User: What surface does this nanobody cover on its target, a bacterial acyl carrier protein?

Target: MNAKTPPPTDEELLQGIAEVARQHLDFDGELTMDTPLIEAMKLDSLRLLTLVVELEDRFLVCLEEGDEDGVETVGDLVAVLRSRLA

Starting nanobody: QVQLVESGGGLVQAEGSLRLSCLVSGDISNVYAIGWYRQAPGKQREFVARIYSDGGLDYADSVRGRFTISKDNSKKTLYLQMGSLQPEDTAVYYCRLLSRGSYWGQGTQVTVSS

Predicted complex (target, then binder):
Amino acid sequence: MNAKTPPPTDEELLQGIAEVARQHLDFDGELTMDTPLIEAMKLDSLRLLTLVVELEDRFLVCLEEGDEDGVETVGDLVAVLRSRLA
Amino acid sequence: QVQLVESGGGLVQAEGSLRLSCLVSGDISNVYAIGWYRQAPGKQREFVARIYSDGGLDYADSVRGRFTISKDNSKKTLYLQMGSLQPEDTAVYYCRLLSRGSYWGQGTQVTVSS
Repeated sequence: MNAKTPPPTDEELLQGIAEVARQHLDFDGELTMDTPLIEAMKLDSLRLLTLVVELEDRFLVCLEEGDEDGVETVGDLVAVLRSRLA
Repeated sequence: QVQLVESGGGLVQAEGSLRLSCLVSGDISNVYAIGWYRQAPGKQREFVARIYSDGGLDYADSVRGRFTISKDNSKKTLYLQMGSLQPEDTAVYYCRLLSRGSYWGQGTQVTVSS
């Protein structure tokens, strides 16, 4: 019996990101792993902070300062989330 | 400091195969993903394949089934096995490591002739 819940799939992570963006950033466009995050969601400092905080709550993770550095696409964000969930 | 050095590019005929290598050196803690991107002349750089820190794999639709990403942790080397190559695969291929920051290699040229 595993002591840990299995990590979310890429599809579950993508869906969660889309739901947070829709609910908190008023973004209702399509998201794929290649979607350019900043441009698509029109991120500024406040919107990025909102995204981070809501994703931490949604996925029950703690993102550290700098985890978003180098993140360009939704797929990059998925990689960060997968690392923190593992 | 992380360094990435690609090798294995070259000229290959259509339907041929090629294996790219990326030697990783330096501090590789907190890696979120490592993978391959490519850029053809006059086009935007595009994702090809990646390995996540948990071992999961992801491929661009255009290469799925033809390319295989793998790594050998003992050699600190990332590989891209490219099969069924077409002229449209002609590009400079870059190794990329995503951690707290994004690190890129210098690129290696792949040219597929018809």

Advisor: It covers the target's helical stretch from G75 to R84, the loop around D67 to G70, and a spot near D10. The patch is largely acidic, with small nonpolar residues in the middle and R82 and R84 at one end. Numbering runs sequentially along each chain, without an antibody scheme. All structures and binding outcomes here are computed, and none is measured.

User: The first trial is R to F at position 96, in the binder's CDR3. What happens?

Advisor: R96 forms a salt bridge with the target's D76 and hydrogen-bonds to the G70 backbone. With phenylalanine, the modelled interface deteriorates sharply. No reliable pose emerges, probably because the ring can supply neither interaction.

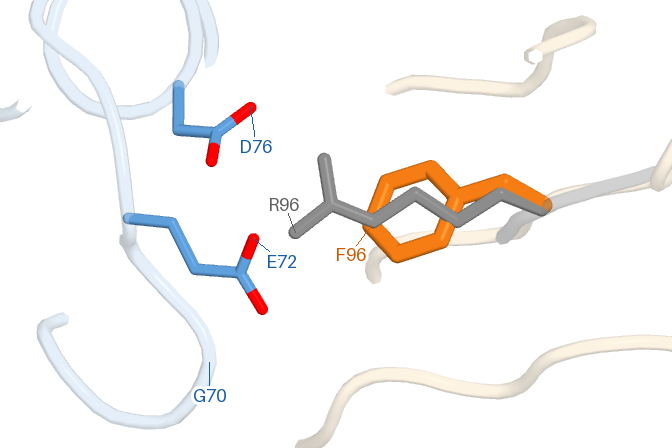
R to F at position 96, overlaid on the earlier pose near G70, E72 and D76, with the old side chain gray, the new one orange and target residues blue. The close-ups each come from a single predicted structure, whose polar contacts are dashed; some don't hold up in repeat predictions, and the text doesn't count them.

User: What about G to K at position 101?

Advisor: This CDR3 glycine makes a backbone hydrogen bond with the target's D69. The modelled interface deteriorates. Lysine loses that bond and only grazes G70, while the binder's R100 gains a backbone bond to G70 and leaves E64. A side chain here may reshape the loop.

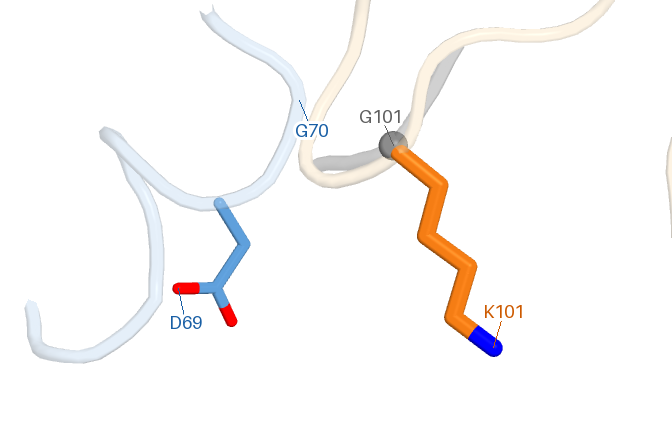
G to K at position 101, with target D69 and G70.

User: And R to D at position 96?

Advisor: This again replaces the arginine that holds the target's D76 and G70. The modelled interface deteriorates severely, with no dependable pose. Aspartate would likely repel D76, but since neutral phenylalanine also fares badly, losing arginine's bonds may be explanation enough.

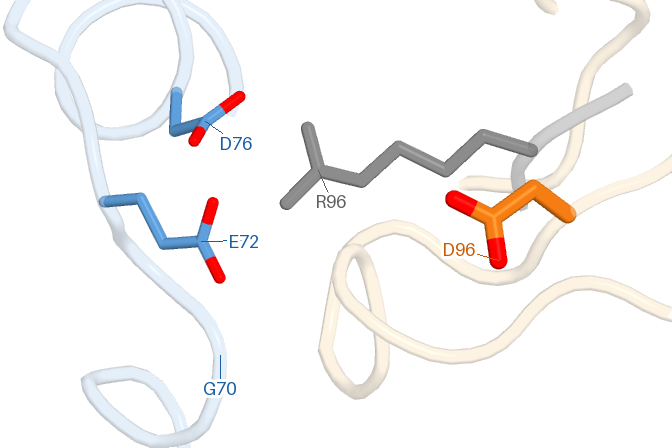
R to D at position 96, with target G70, E72 and D76.

User: How does R to F at position 50 fare?

Advisor: R50, in CDR2, rests against the target's G75 and hydrogen-bonds to its backbone. The mutation makes the modelled interface deteriorate greatly. The binder has no convincing placement, perhaps because a rigid, uncharged ring suits this acidic neighbourhood poorly.

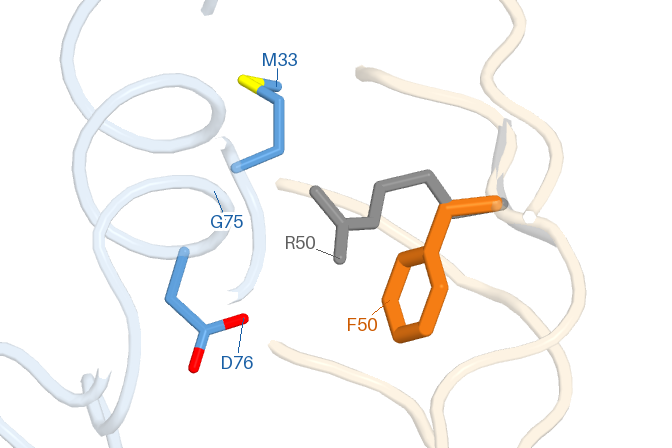
R to F at position 50, overlaid on the earlier pose near target M33, G75 and D76.

User: What does G to Y at position 56 do?

Advisor: G56, in CDR2, only brushes the target's R82. With tyrosine, the modelled interface deteriorates. The ring reaches T9, D10 and R82 on the target, while the binder's R100 loses touch with E64. The added contact may not repay the loss of glycine's flexibility.

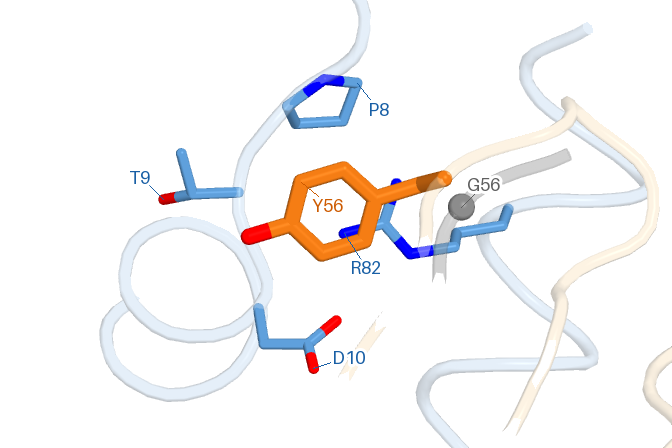
G to Y at position 56, with target P8, T9, D10 and R82.

User: And D to V at position 54?

Advisor: D54, also in CDR2, forms a salt bridge with the target's R82. The modelled interface deteriorates heavily, and the pose becomes uncertain. Valine cannot pair with arginine, which suggests the bridge is an anchor.

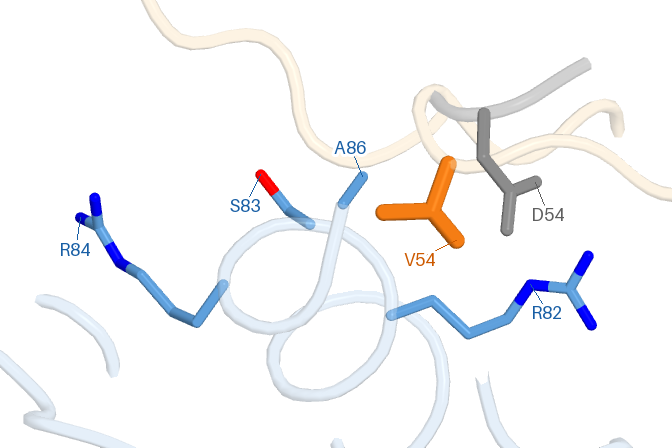
D to V at position 54, overlaid on the earlier pose near target R82, S83, R84 and A86.

User: What about G to Q at position 56?

Advisor: The glycine has just its faint contact with the target's R82. Glutamine brings a large deterioration in the modelled interface, leaving no trustworthy pose. So light a contact cannot explain that, but the turn may need a backbone shape that glycine adopts most easily.

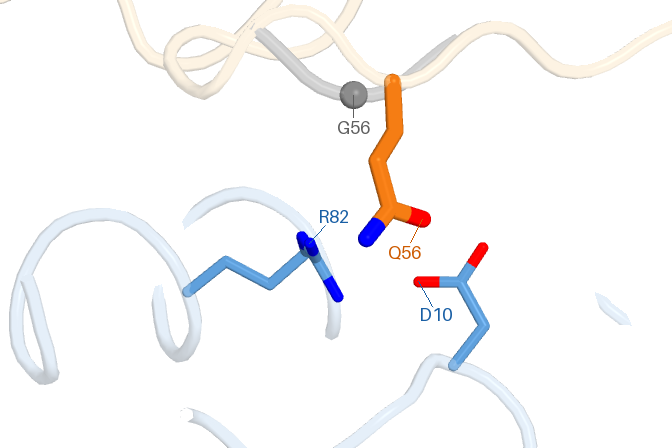
G to Q at position 56, with target D10 and R82.

User: How about D to S at position 58?

Advisor: The binder's D58 sits close to the target's D10, acid facing acid. The modelled interface improves, and this variant becomes the current lead. S58 hydrogen-bonds to D10, and the binder's D54 settles against R82. Swapping repulsion for a bond probably outweighs the losses elsewhere: the hydrogen bonds from binder Y32 to R84 and R50 to G75, and R100's packing against E64.

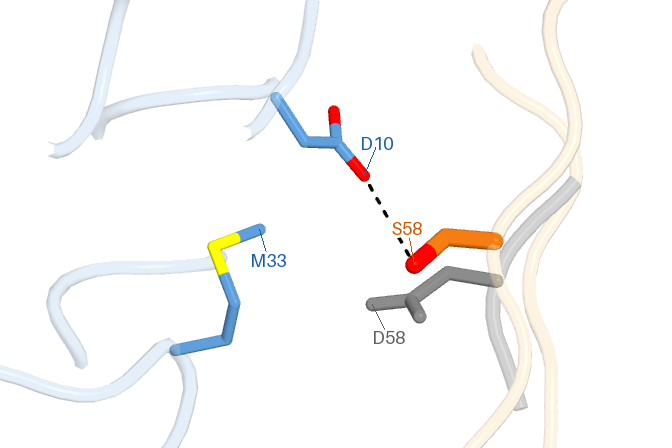
D to S at position 58, with target D10 and M33.

User: With S58 in place, what does G to L at position 101 do?

Advisor: It replaces the glycine whose backbone bonds to the target's D69. Against the current lead, the modelled interface deteriorates. Leucine drops that bond and merely skims G70. The binder's R50 and R100 gain hydrogen bonds to the target's backbone, but its Y32 no longer lies against D67. Lysine and leucine behave alike here, which points to loop shape more than charge.

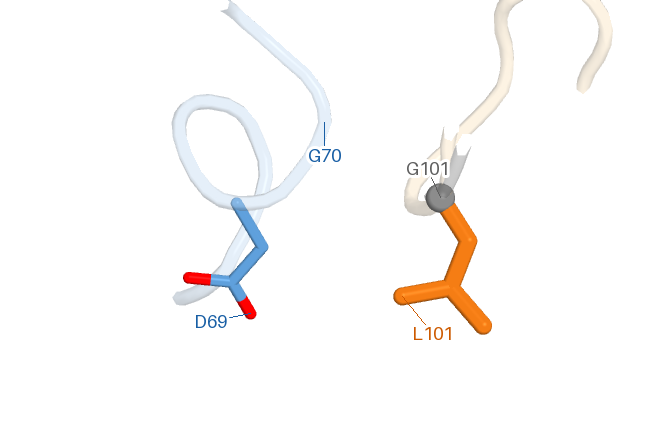
G to L at position 101, with target D69 and G70.

User: And A to F at position 33?

Advisor: A33, in CDR1, scarcely reaches the target's A79. With phenylalanine the modelled interface improves, so the current lead now carries F33 and S58. The ring lies against A79, plausibly filling space over this small nonpolar residue. The binder also seems to shift: its F47 and R50 meet the target's M33, and F47 makes a backbone hydrogen bond with D34. Some packing is lost, between R50 and G75 and between the binder's Y52 and V78.

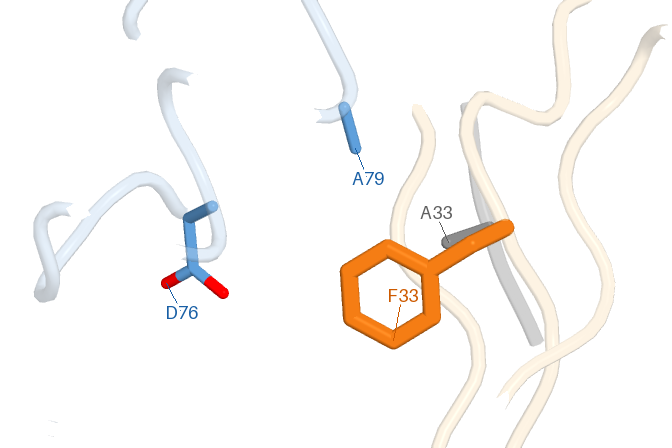
A to F at position 33, with target D76 and A79.

User: What happens with Y to K at position 52?

Advisor: Y52, in CDR2, hydrogen-bonds to the target's D10 and nestles against D10, A79 and R82. The modelled interface deteriorates steeply, and no clear pose remains. Lysine could in principle pair with D10, but it lacks the ring's broad face and may be repelled by R82.

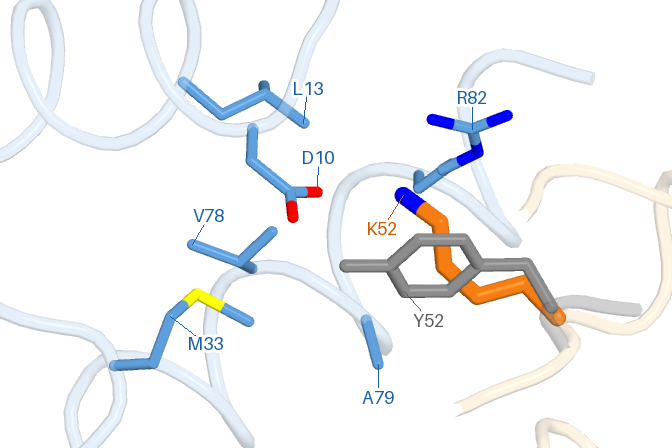
Y to K at position 52, overlaid on the earlier pose near target D10, L13, M33, V78, A79 and R82.

User: And S to G at position 99?

Advisor: S99, in CDR3, makes only glancing contact with the target's D69. The modelled interface is essentially unchanged, and the current lead keeps serine. Glycine has no lasting contact with the target, so this side chain apparently contributes little.

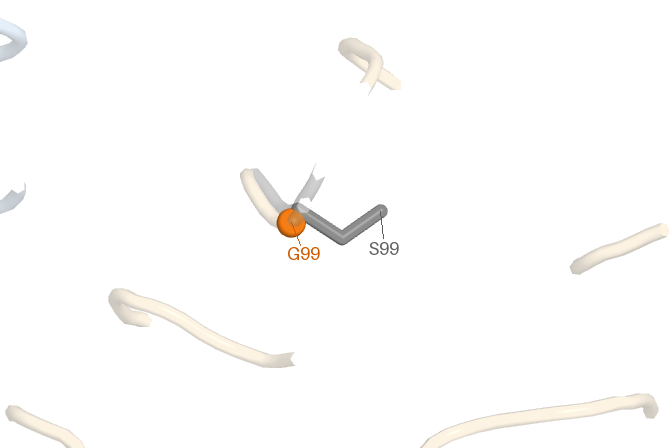
S to G at position 99, with no target residue near enough to draw.

User: What about Y to E at position 52?

Advisor: This tyrosine spans the target's D10, A79 and R82. With glutamate, the modelled interface deteriorates drastically and the pose is unresolved. An acid might suit R82, but it would face D10 and give up the ring. Neither charge seems able to stand in for tyrosine.

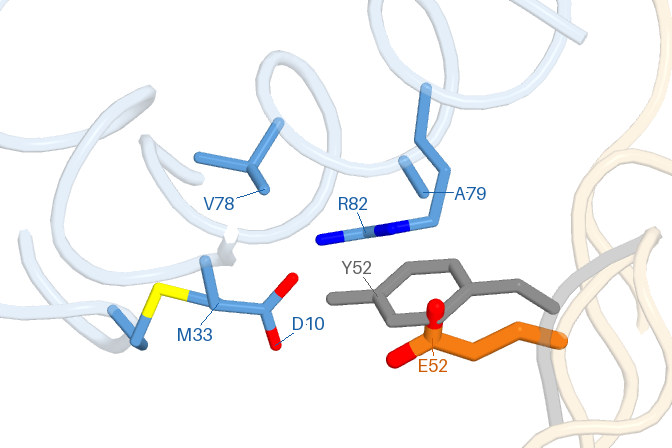
Y to E at position 52, with target D10, M33, V78, A79 and R82.

User: And Y to F at position 52?

Advisor: That keeps the ring and removes the hydroxyl, tyrosine's means of bonding to the target's D10. The modelled interface deteriorates by a wide margin. F52 still touches D10, A79 and R82, but the hydrogen bond is gone, as are the links from binder F47 and R50 to the target's M33 and D34. The hydroxyl may help set the whole binder's angle.

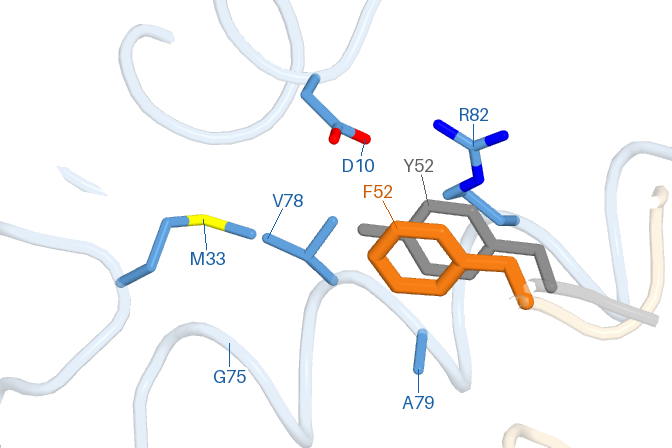
Y to F at position 52, with target D10, M33, G75, V78, A79 and R82.

User: How does Y to K at position 32 fare?

Advisor: Y32, in CDR1, hydrogen-bonds to the target's D67 and leans on D67, A79, V80 and S83. The modelled interface improves, and K32 joins F33 and S58 in the current lead. Lysine forms a salt bridge with D67 while staying against V80 and S83. That pairing probably offsets its closeness to the target's positive R84, as well as the binder's R100 losing its bridges to E64 and D67 and its contact with G66.

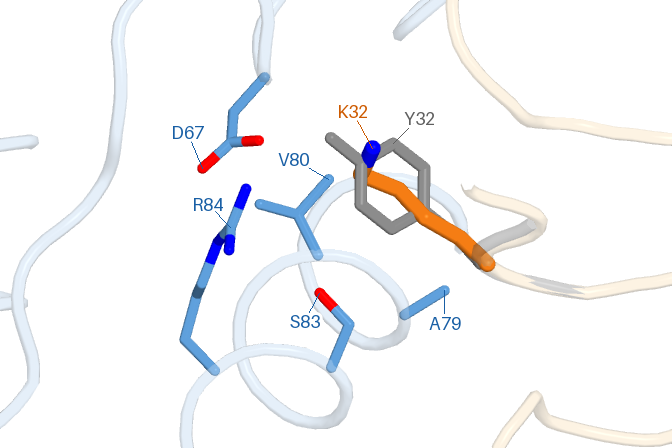
Y to K at position 32, with target D67, A79, V80, S83 and R84.

User: What does Y to F at position 52 do alongside K32?

Advisor: Y52 still bonds to the target's D10 and touches A79 and R82. Once more the modelled interface deteriorates sharply. F52 keeps the packing and adds V78, while binder F33 reaches D76 and G101 regains a backbone bond to D69. Yet the D10 bond and the links to M33 and D34 vanish again, strengthening the case for the hydroxyl.

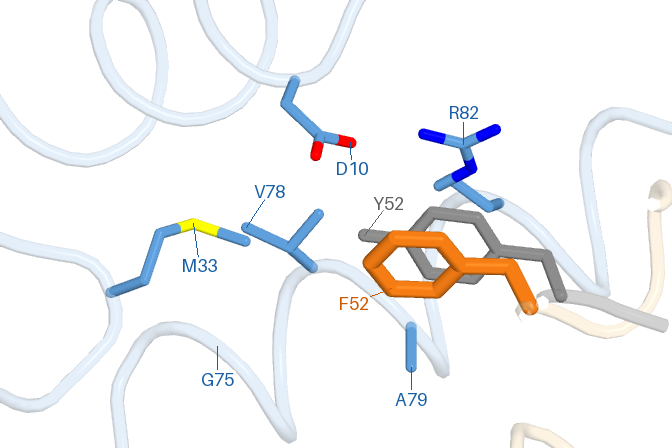
Y to F at position 52, with target D10, M33, G75, V78, A79 and R82.

User: And G to S at position 56?

Advisor: G56 still lies just within reach of the target's R82. Serine causes a large deterioration in the modelled interface, with no credible pose. Since this small residue does badly too, backbone geometry is a likelier cause than bulk, though the contacts do not settle it.

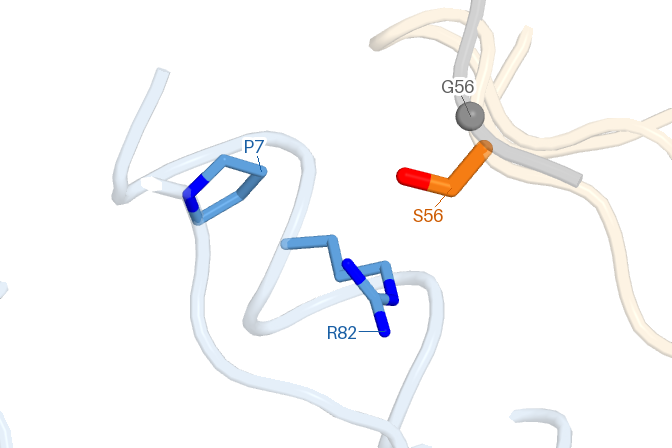
G to S at position 56, with target P7 and R82.

User: What about Y to W at position 52?

Advisor: The mutation replaces the ring and hydroxyl that engage the target's D10, A79 and R82. The modelled interface deteriorates severely, and the binder cannot be placed with any assurance. Tryptophan is larger and holds its hydrogen-bond donor elsewhere, so it probably cannot reproduce tyrosine's fit.

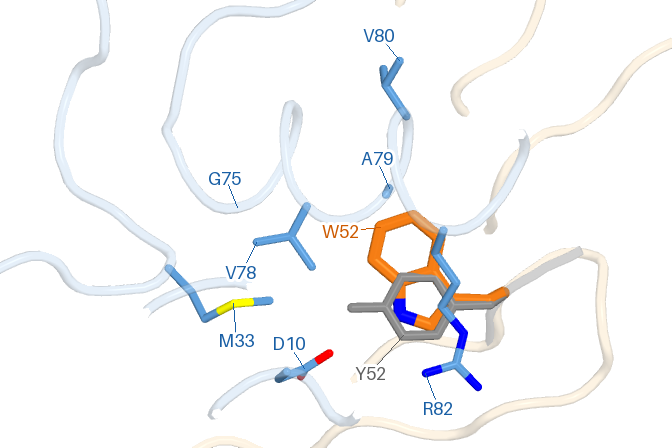
Y to W at position 52, overlaid on the earlier pose near target D10, M33, G75, V78, A79, V80 and R82.

User: Which design comes out best overall?

Advisor: The one with D to S at position 58, A to F at position 33 and Y to K at position 32. Its modelled interface improves greatly on the start, and its pose is predicted with confidence.

Final nanobody: QVQLVESGGGLVQAEGSLRLSCLVSGDISNVKFIGWYRQAPGKQREFVARIYSDGGLSYADSVRGRFTISKDNSKKTLYLQMGSLQPEDTAVYYCRLLSRGSYWGQGTQVTVSS

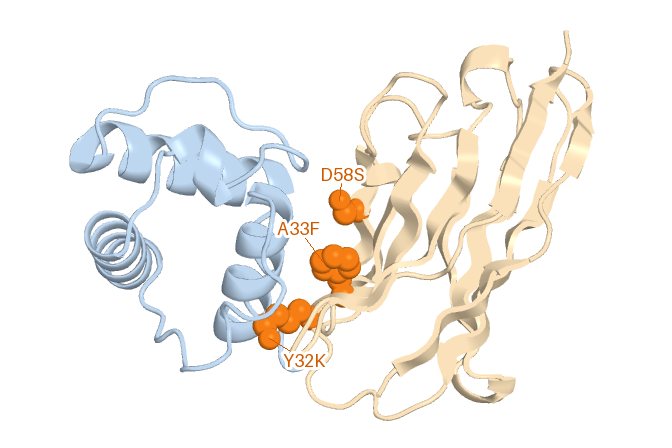
The final complex, with the target pale blue, the binder pale orange and side chains that differ from the start as orange spheres.

User: So what does this target want from a binder?

Advisor: The predictions favor charges matched to their local partners. On the binder, that means R96 at the target's D76 and G70, R50 at G75 and D76, K32 at D67, and D54 at R82. Near the target's D10 they favor neutral hydroxyl groups, from S58 and especially Y52, where no tested replacement comes close. An aromatic ring at position 33 suits A79. Binder F47 adds contact with M33 and D34, and L98 and S102 cover G70, though those positions go untested.

The predictions argue against placing an acid beside D10, replacing the charged anchors with nonpolar residues, or removing the hydroxyl of Y52. They also favor keeping glycine at binder positions 56 and 101, where every side chain tried makes the modelled interface deteriorate, even when it brings new contacts.